# Reading a nanobody interface on a YgiT-type zinc finger protein

The target was a YgiT-type zinc finger domain-containing protein from Lentisphaerota: MICDNCGKNRAFKRKMTHSYGKGKNLVLIENIPVIDCPDCGEQVLTSDTLKEIENIRKGGDKQLKQRFIPVAQFA

The binder started as this nanobody: EVQLQESGGGLVQAGGSLRLSCAASGRTDIIGEMGWFRQAPGKEREFVAEINWSIGLKYYADSVKGRFTISRDNAKNTVYLQMNSLKPEDTAVYYCAAEDDYDIDTTYWGQGTQVTVSS

Computed backbone of the complex, before any changes:
Amino acid sequence: MICDNCGKNRAFKRKMTHSYGKGKNLVLIENIPVIDCPDCGEQVLTSDTLKEIENIRKGGDKQLKQRFIPVAQFA
Amino acid sequence: EVQLQESGGGLVQAGGSLRLSCAASGRTDIIGEMGWFRQAPGKEREFVAEINWSIGLKYYADSVKGRFTISRDNAKNTVYLQMNSLKPEDTAVYYCAAEDDYDIDTTYWGQGTQVTVSS
Repeated sequence: MICDNCGKNRAFKRKMTHSYGKGKNLVLIENIPVIDCPDCGEQVLTSDTLKEIENIRKGGDKQLKQRFIPVAQFA
Repeated sequence: EVQLQESGGGLVQAGGSLRLSCAASGRTDIIGEMGWFRQAPGKEREFVAEINWSIGLKYYADSVKGRFTISRDNAKNTVYLQMNSLKPEDTAVYYCAAEDDYDIDTTYWGQGTQVTVSS
């Protein structure tokens, strides 16, 4: 697909996992759709994806799957 | 807690370029996202661009896609907005914003920097 930043037709959709927030607001979001351009290195969210992430972070309509995550701290 | 200082605004002819900078200080470890908003005289503040602080995921308003690029420098706690192919309708006060990862309802704002694009 056409990259909005460099104009080349080499951008593609891929999925990534990323954690948002800290402390009690920490949420892991899997399978985030991103548009990735290998030529200029831009990784961009669509407006629909951004709105969905904001809804998830604010406690949206659905219960989230829970996992236990080990935490290590340096002094 | 977080202080933001914009720079790089000014007067430029249509078709020209400017690069805005926003330096963050204070409790910068709490920042989740940083970005830019703008407000033209008599209009509401509008979103321009945003970058995730940790991994650099970006989002752009449709009006600036292909002309503006947001980026950041971790070592300097600074976000940049490269503005190319400027148009008179880009004239506005540009505000830097930072989102608090520990308090989703808290946004920190800079004082703004004026960008004026003449024809």

All structures and binding effects described here were computed, and none was measured. Numbering runs sequentially along each chain, without an antibody scheme.

The site spanned strands, loops and helices. The binder's CDR2 lay against the target's E42–L45 strand, pairing backbone to backbone, and also reached target H18, S47 and L50. CDR3 met the target's G21–N25 loop and the helical R57 and K58, while CDR1 contacted target K22 and R57. From the framework, Y60 and T69 hydrogen-bonded to target E42 and N5, respectively.

Every change below is in the binder. Each mutant was built on, and compared with, the baseline, meaning the best design up to that point.

## E50N and L57I

With E50N and L57I in CDR2, predicted affinity was lower. Binder L57 had rested against target M16, V34, Q43 and L45, whereas E50 only grazed target L50. The mutant could not be placed reliably on the target. Isoleucine may have fitted that largely hydrophobic patch poorly, but the pair did not separate the two changes.

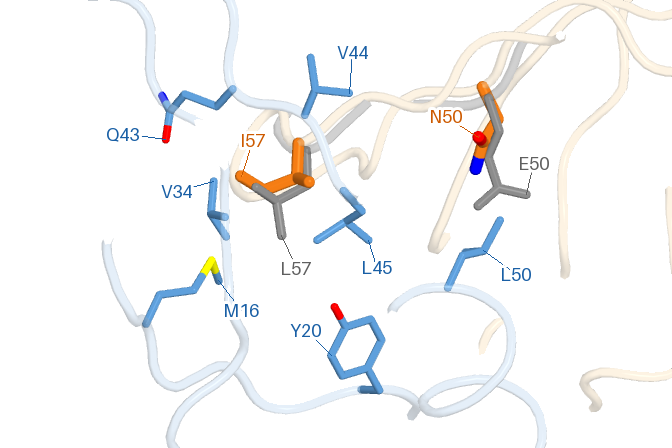
L57I and E50N near target M16, V34, Q43, L45 and L50, with old side chains gray, new ones orange and target residues blue. The close-ups each come from a single predicted structure, whose polar contacts are dashed; the text follows the consensus of the predictions, so the two can differ.

## I31A and Y59P

Combining I31A in CDR1 with Y59P in CDR2 was predicted to be damaging. Binder I31 had only brushed target K22, but Y59 had covered target T46, S47 and L50. No dependable complex emerged. Proline is the likelier culprit, since it removes the ring and constrains the backbone right beside the strand pairing.

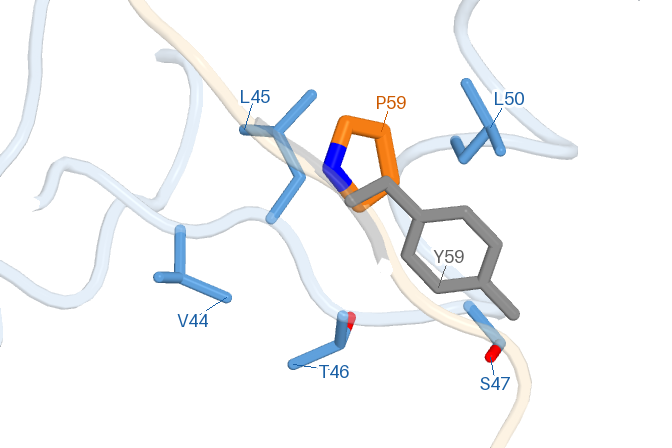
Y59P beside target T46, S47 and L50.

## I104V

I104V in CDR3 was predicted to be tolerated, with no real gain, so the baseline stayed. Isoleucine had lain against target R57 and K58; valine touched N25 and K58 instead. The smaller side chain apparently made an even trade. Binder E50 also came close to the like-charged target E54.

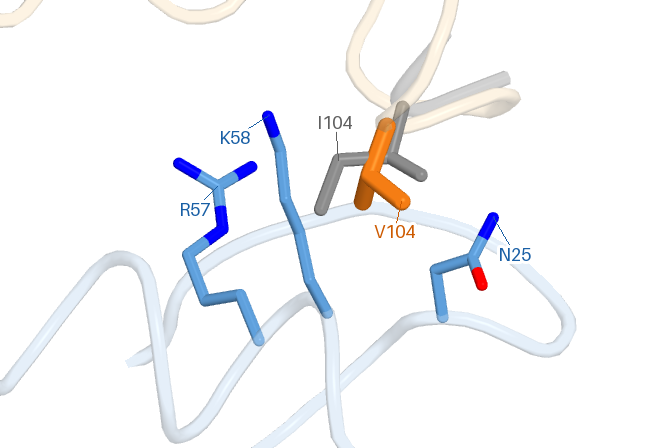
I104V among target N25, R57 and K58.

## G56Q and D101Y

G56Q in CDR2 together with D101Y in CDR3 was expected to reduce affinity. Binder G56 had scarcely met target Q43, while D101 had hydrogen-bonded to the backbone of target G21 and K22 and formed salt bridges with K22 and R57. The mutant's placement was uncertain. Replacing a compact acid with a neutral ring in this basic region plausibly contributed.

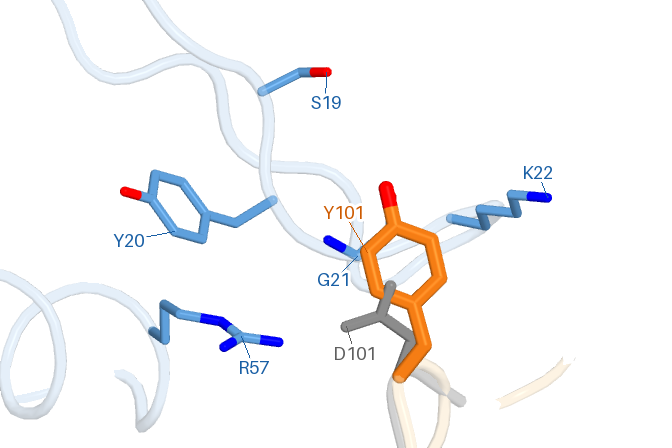
D101Y with target G21, K22 and R57.

## I31R and S54Q

Predicted affinity was essentially unchanged by I31R in CDR1 and S54Q in CDR2, and neither was kept. Binder R31 found no steady partner, and Q54 leaned on target H18 where serine had hydrogen-bonded to it. The salt bridge to target R57 passed from binder D101 to E99, and binder E33 gained contact with target Y20. These gains may have offset the loss of D101's hydrogen bond to target G21 and of L57's contact with target L45.

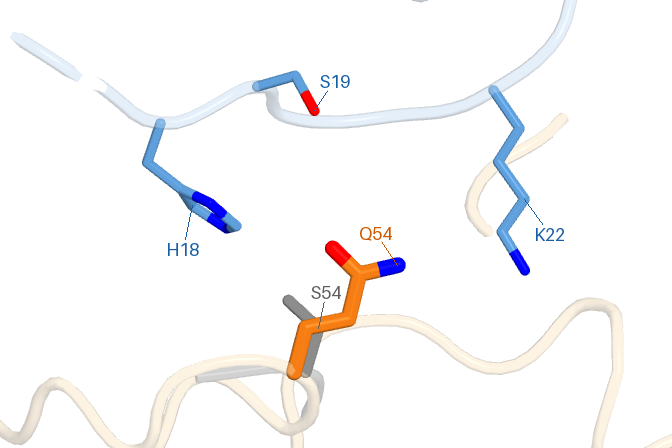
S54Q near target H18, S19 and K22.

## K58Y and I104W

The mutant carrying K58Y in CDR2 and I104W in CDR3 was inferior by the score. Binder K58 had paired its backbone with target Q43 and L45 while its amine bridged to E42, and I104 had sat against the target helix. With no trustworthy bound model, either the lost charge or the added bulk could have been responsible.

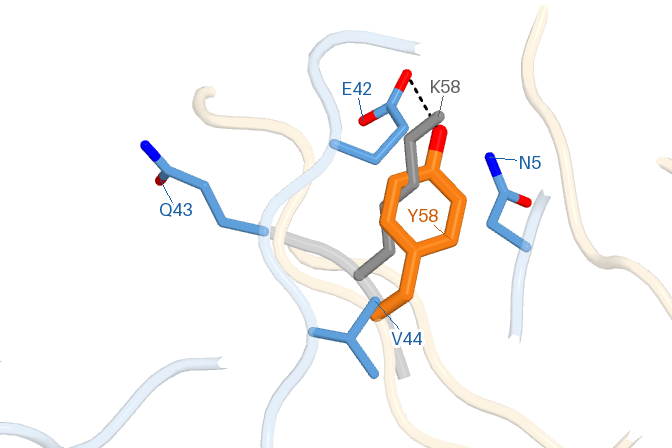
K58Y beside target N5, E42, Q43 and V44.

## I104L

Predicted affinity increased with I104L, which became the baseline. Leucine packed against target N25 and R57, where isoleucine had met R57 and K58. Branching farther from the backbone perhaps let it reach the loop while keeping R57, which valine had not managed. Elsewhere, binder D101 gained a backbone hydrogen bond to target N25, I31 replaced D29 in bonding to target K22, and I55 and L57 left target M16. Binder E50 again approached target E54.

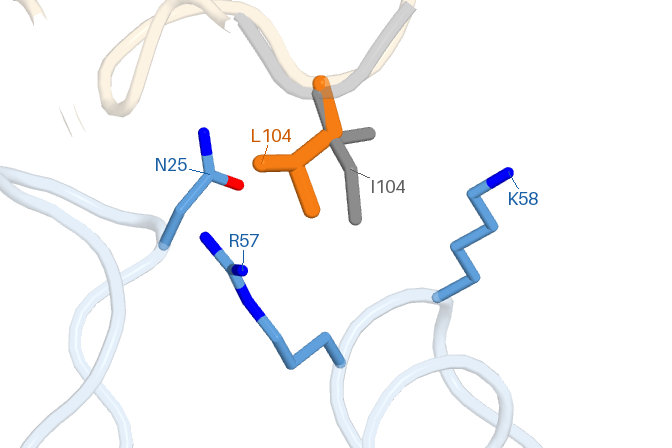
I104L with target N25, R57 and K58.

## K58L and D103H

K58L in CDR2 with D103H in CDR3 made predicted affinity far lower. Binder D103 had made only glancing contact with target N25, whereas K58 had supplied the salt bridge to target E42, which leucine cannot form. No reliable binding mode was found. Both mutants lacking this lysine fared poorly, which suggests its charge mattered, although each carried a second change.

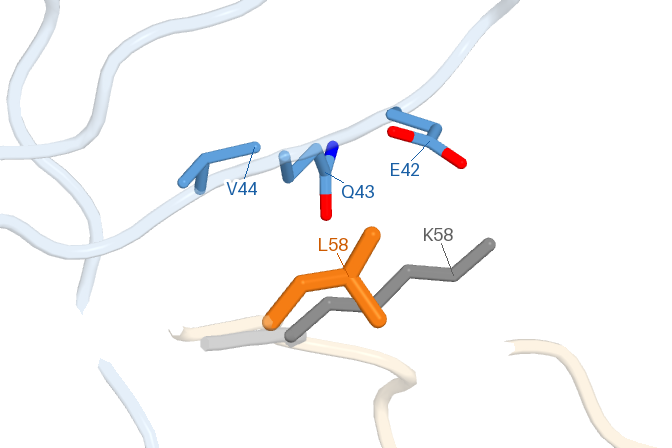
K58L next to target E42, Q43 and V44.

## Y102Q

On its own, Y102Q in CDR3 was predicted to be severely damaging. The tyrosine had lain over target K22 and G23, with a backbone hydrogen bond to N25, and the glutamine mutant had no well-defined position on the target. A flat ring can cover a glycine and a lysine's aliphatic stem, a job that a flexible amide probably could not do.

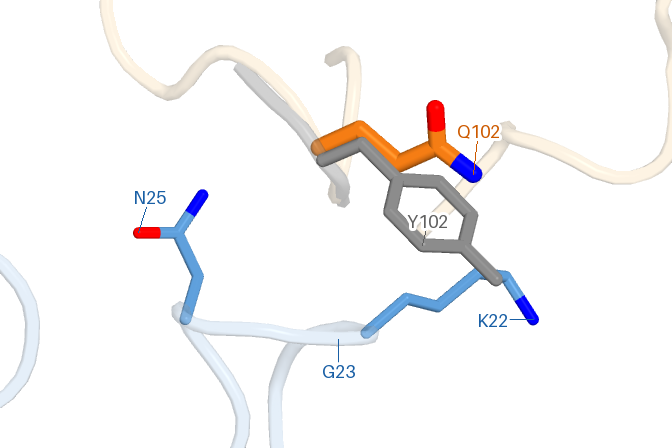
Y102Q at the target loop bearing K22, G23 and N25.

## E33I

E33I in CDR1 was expected to enhance affinity and was carried forward. The glutamate had formed a salt bridge with target R57, which isoleucine hardly reached. However, binder E99 now bridged to R57, I55 gained contact with target Y20, and D29 recovered its backbone hydrogen bond to target K22. The original bridge was probably dispensable because another acid could take over.

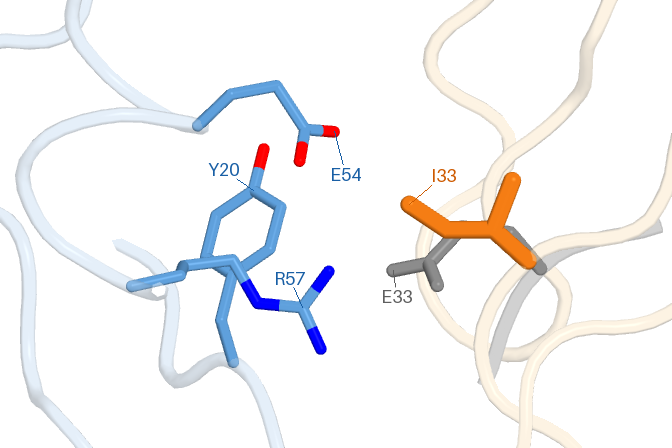
E33I near target Y20, E54 and R57.

## I55F and Y59M

The CDR2 pair I55F and Y59M was about level with the baseline by the score and was not adopted. Binder F55 touched target H18 and Y20, as isoleucine had. M59 retained target S47 and L50 but lost T46. Unless the changes cancelled, a long nonpolar side chain could do much of the tyrosine's work.

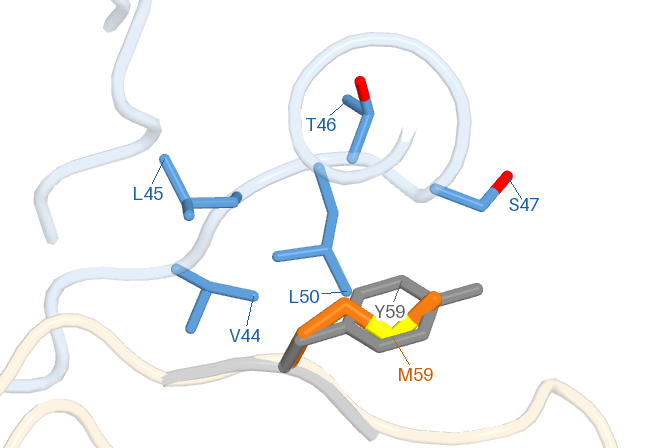
Y59M beside target T46, S47 and L50.

## L57Y

Predicted affinity decreased sharply with L57Y in CDR2. Leucine had nestled among target V34, Q43 and L45, and the tyrosine mutant gave no credible complex. This strand surface may have lacked room for a ring, or a partner for its hydroxyl.

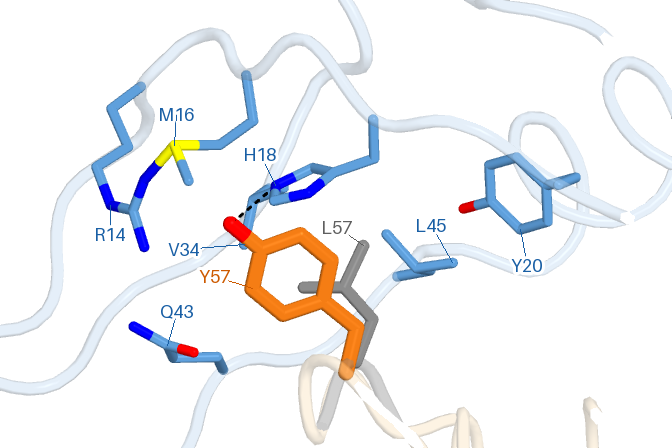
L57Y with target M16, H18, V34, Q43 and L45.

## I33T and Y59E

I33T in CDR1 plus Y59E in CDR2 was expected to reduce affinity greatly. Binder I33 had been marginal to target R57, while Y59 had packed against target T46, S47 and L50. The new contacts could not be assigned with confidence. Given the methionine result, putting a carboxylate against target L50 seems the likelier cause, though threonine may have contributed.

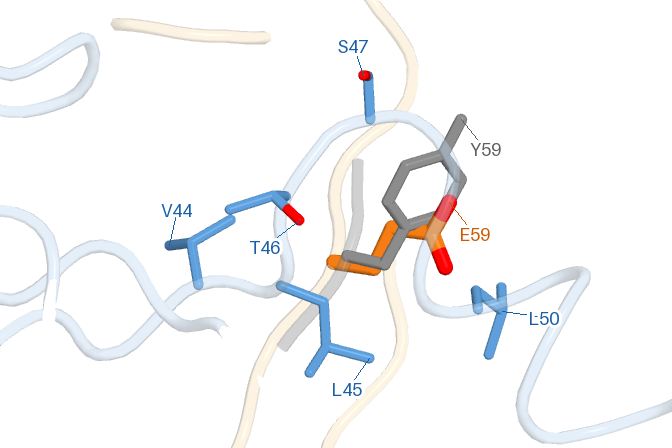
Y59E facing target T46, S47 and L50.

## S54N and I55N

With S54N and I55N in CDR2, the mutant was superior by the score and became the baseline. Binder S54 by then had no steady contact, and N54 only skimmed target K22. N55 kept target H18 but gave up Y20, while binder L57 gained contact with H18. The polar pair may have let the loop settle more favorably, but neither change can be credited alone.

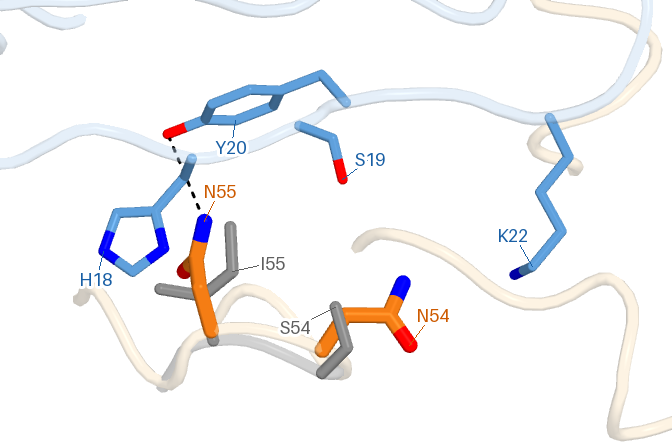
S54N and I55N near target H18, Y20 and K22.

## L57I

L57I, this time alone, was predicted to be damaging. Leucine had contacted target H18, V34, Q43 and L45; isoleucine held only Q43 and L45, and binder E50 lost its packing against target L50. Since the two side chains are isomers, the difference most likely lay in shape and reach.

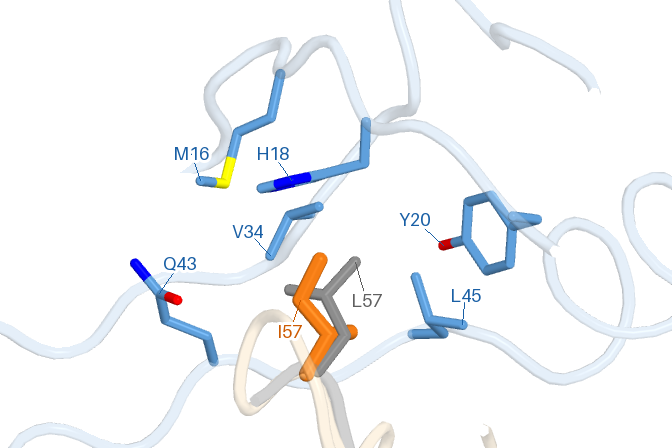
L57I among target H18, V34, Q43 and L45.

## I31L and M34V

Predicted affinity was higher with I31L and M34V in CDR1, and both were kept. Binder L31 made the same backbone hydrogen bond to target K22 as I31, and neither residue at position 34 steadily touched the target. The contacts did not explain the gain.

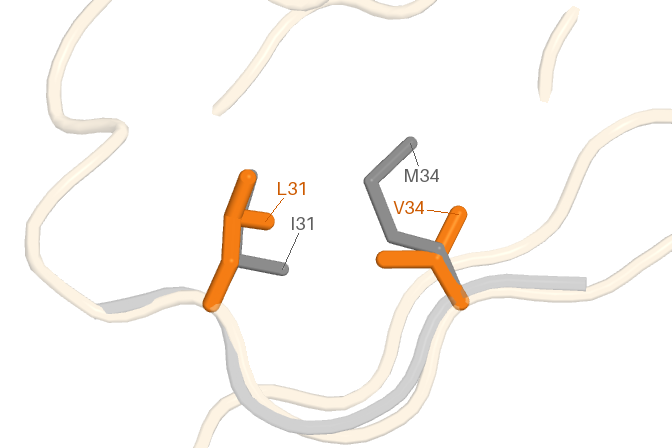
I31L and M34V, with no target residue near enough to be drawn.

## E50V

E50V in CDR2 was expected to reduce affinity, so glutamate stayed. Binder E50 had packed against target L50 while lying near the negative E54, and valine made no lasting target contact. The lost packing apparently outweighed any relief from charge repulsion.

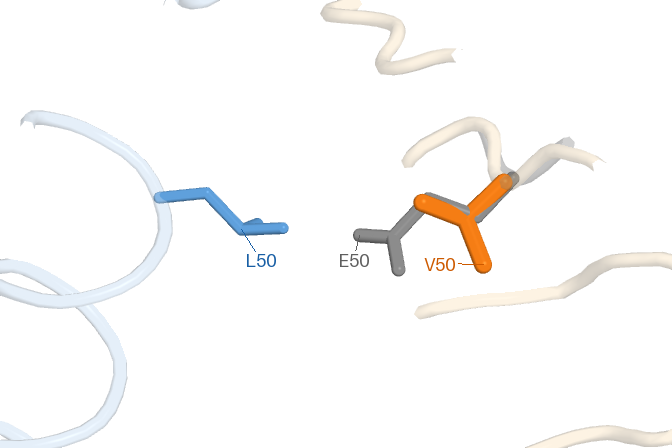
E50V beside target L50.

## The resulting design

The best design carried I31L, E33I, M34V, S54N, I55N and I104L. It was far superior to the start by the score, and its interface was modelled with confidence.

Its sequence was: EVQLQESGGGLVQAGGSLRLSCAASGRTDILGIVGWFRQAPGKEREFVAEINWNNGLKYYADSVKGRFTISRDNAKNTVYLQMNSLKPEDTAVYYCAAEDDYDLDTTYWGQGTQVTVSS

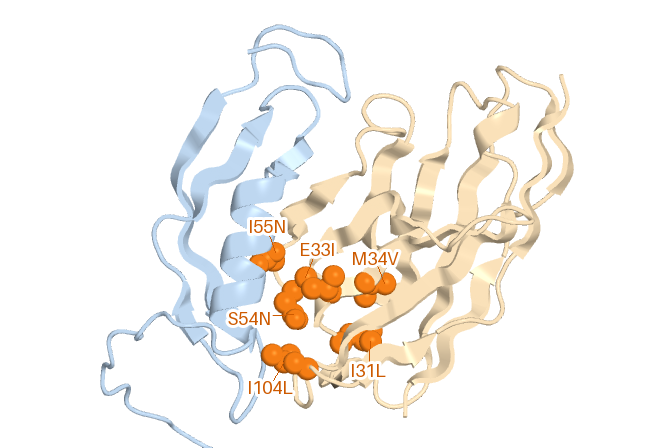
The whole final complex, with the target pale blue, the binder pale orange and side chains that differ from the start as orange spheres.

## What this target wants from a binder

Along the target's strands, the predictions favored leucine at binder position 57, where both isoleucine and tyrosine were inferior. They also supported keeping binder K58, paired with the strand backbone and opposite target E42, and a sizeable uncharged residue at 59, tyrosine or perhaps methionine, against target S47 and L50. Evidence for 58 and 59 came only from double mutants. Binder E50 was preferable to valine despite its acidic neighbor. Framework Y60 and T69 made contacts here but were never varied.

At the target's basic loop and helix, the predictions favored the ring of binder Y102 and leucine at 104, with the acids D101 and E99 supplying salt bridges. Isoleucine was preferred to glutamate at 33, and the pairs N54 with N55 and L31 with V34 were each predicted to be advantageous.

The predictions argued against reshaping binder L57 or trading Y102 for glutamine. Less directly, they also argued against removing the charge at 58 or 101, placing proline or an acid at 59, and putting tryptophan at 104.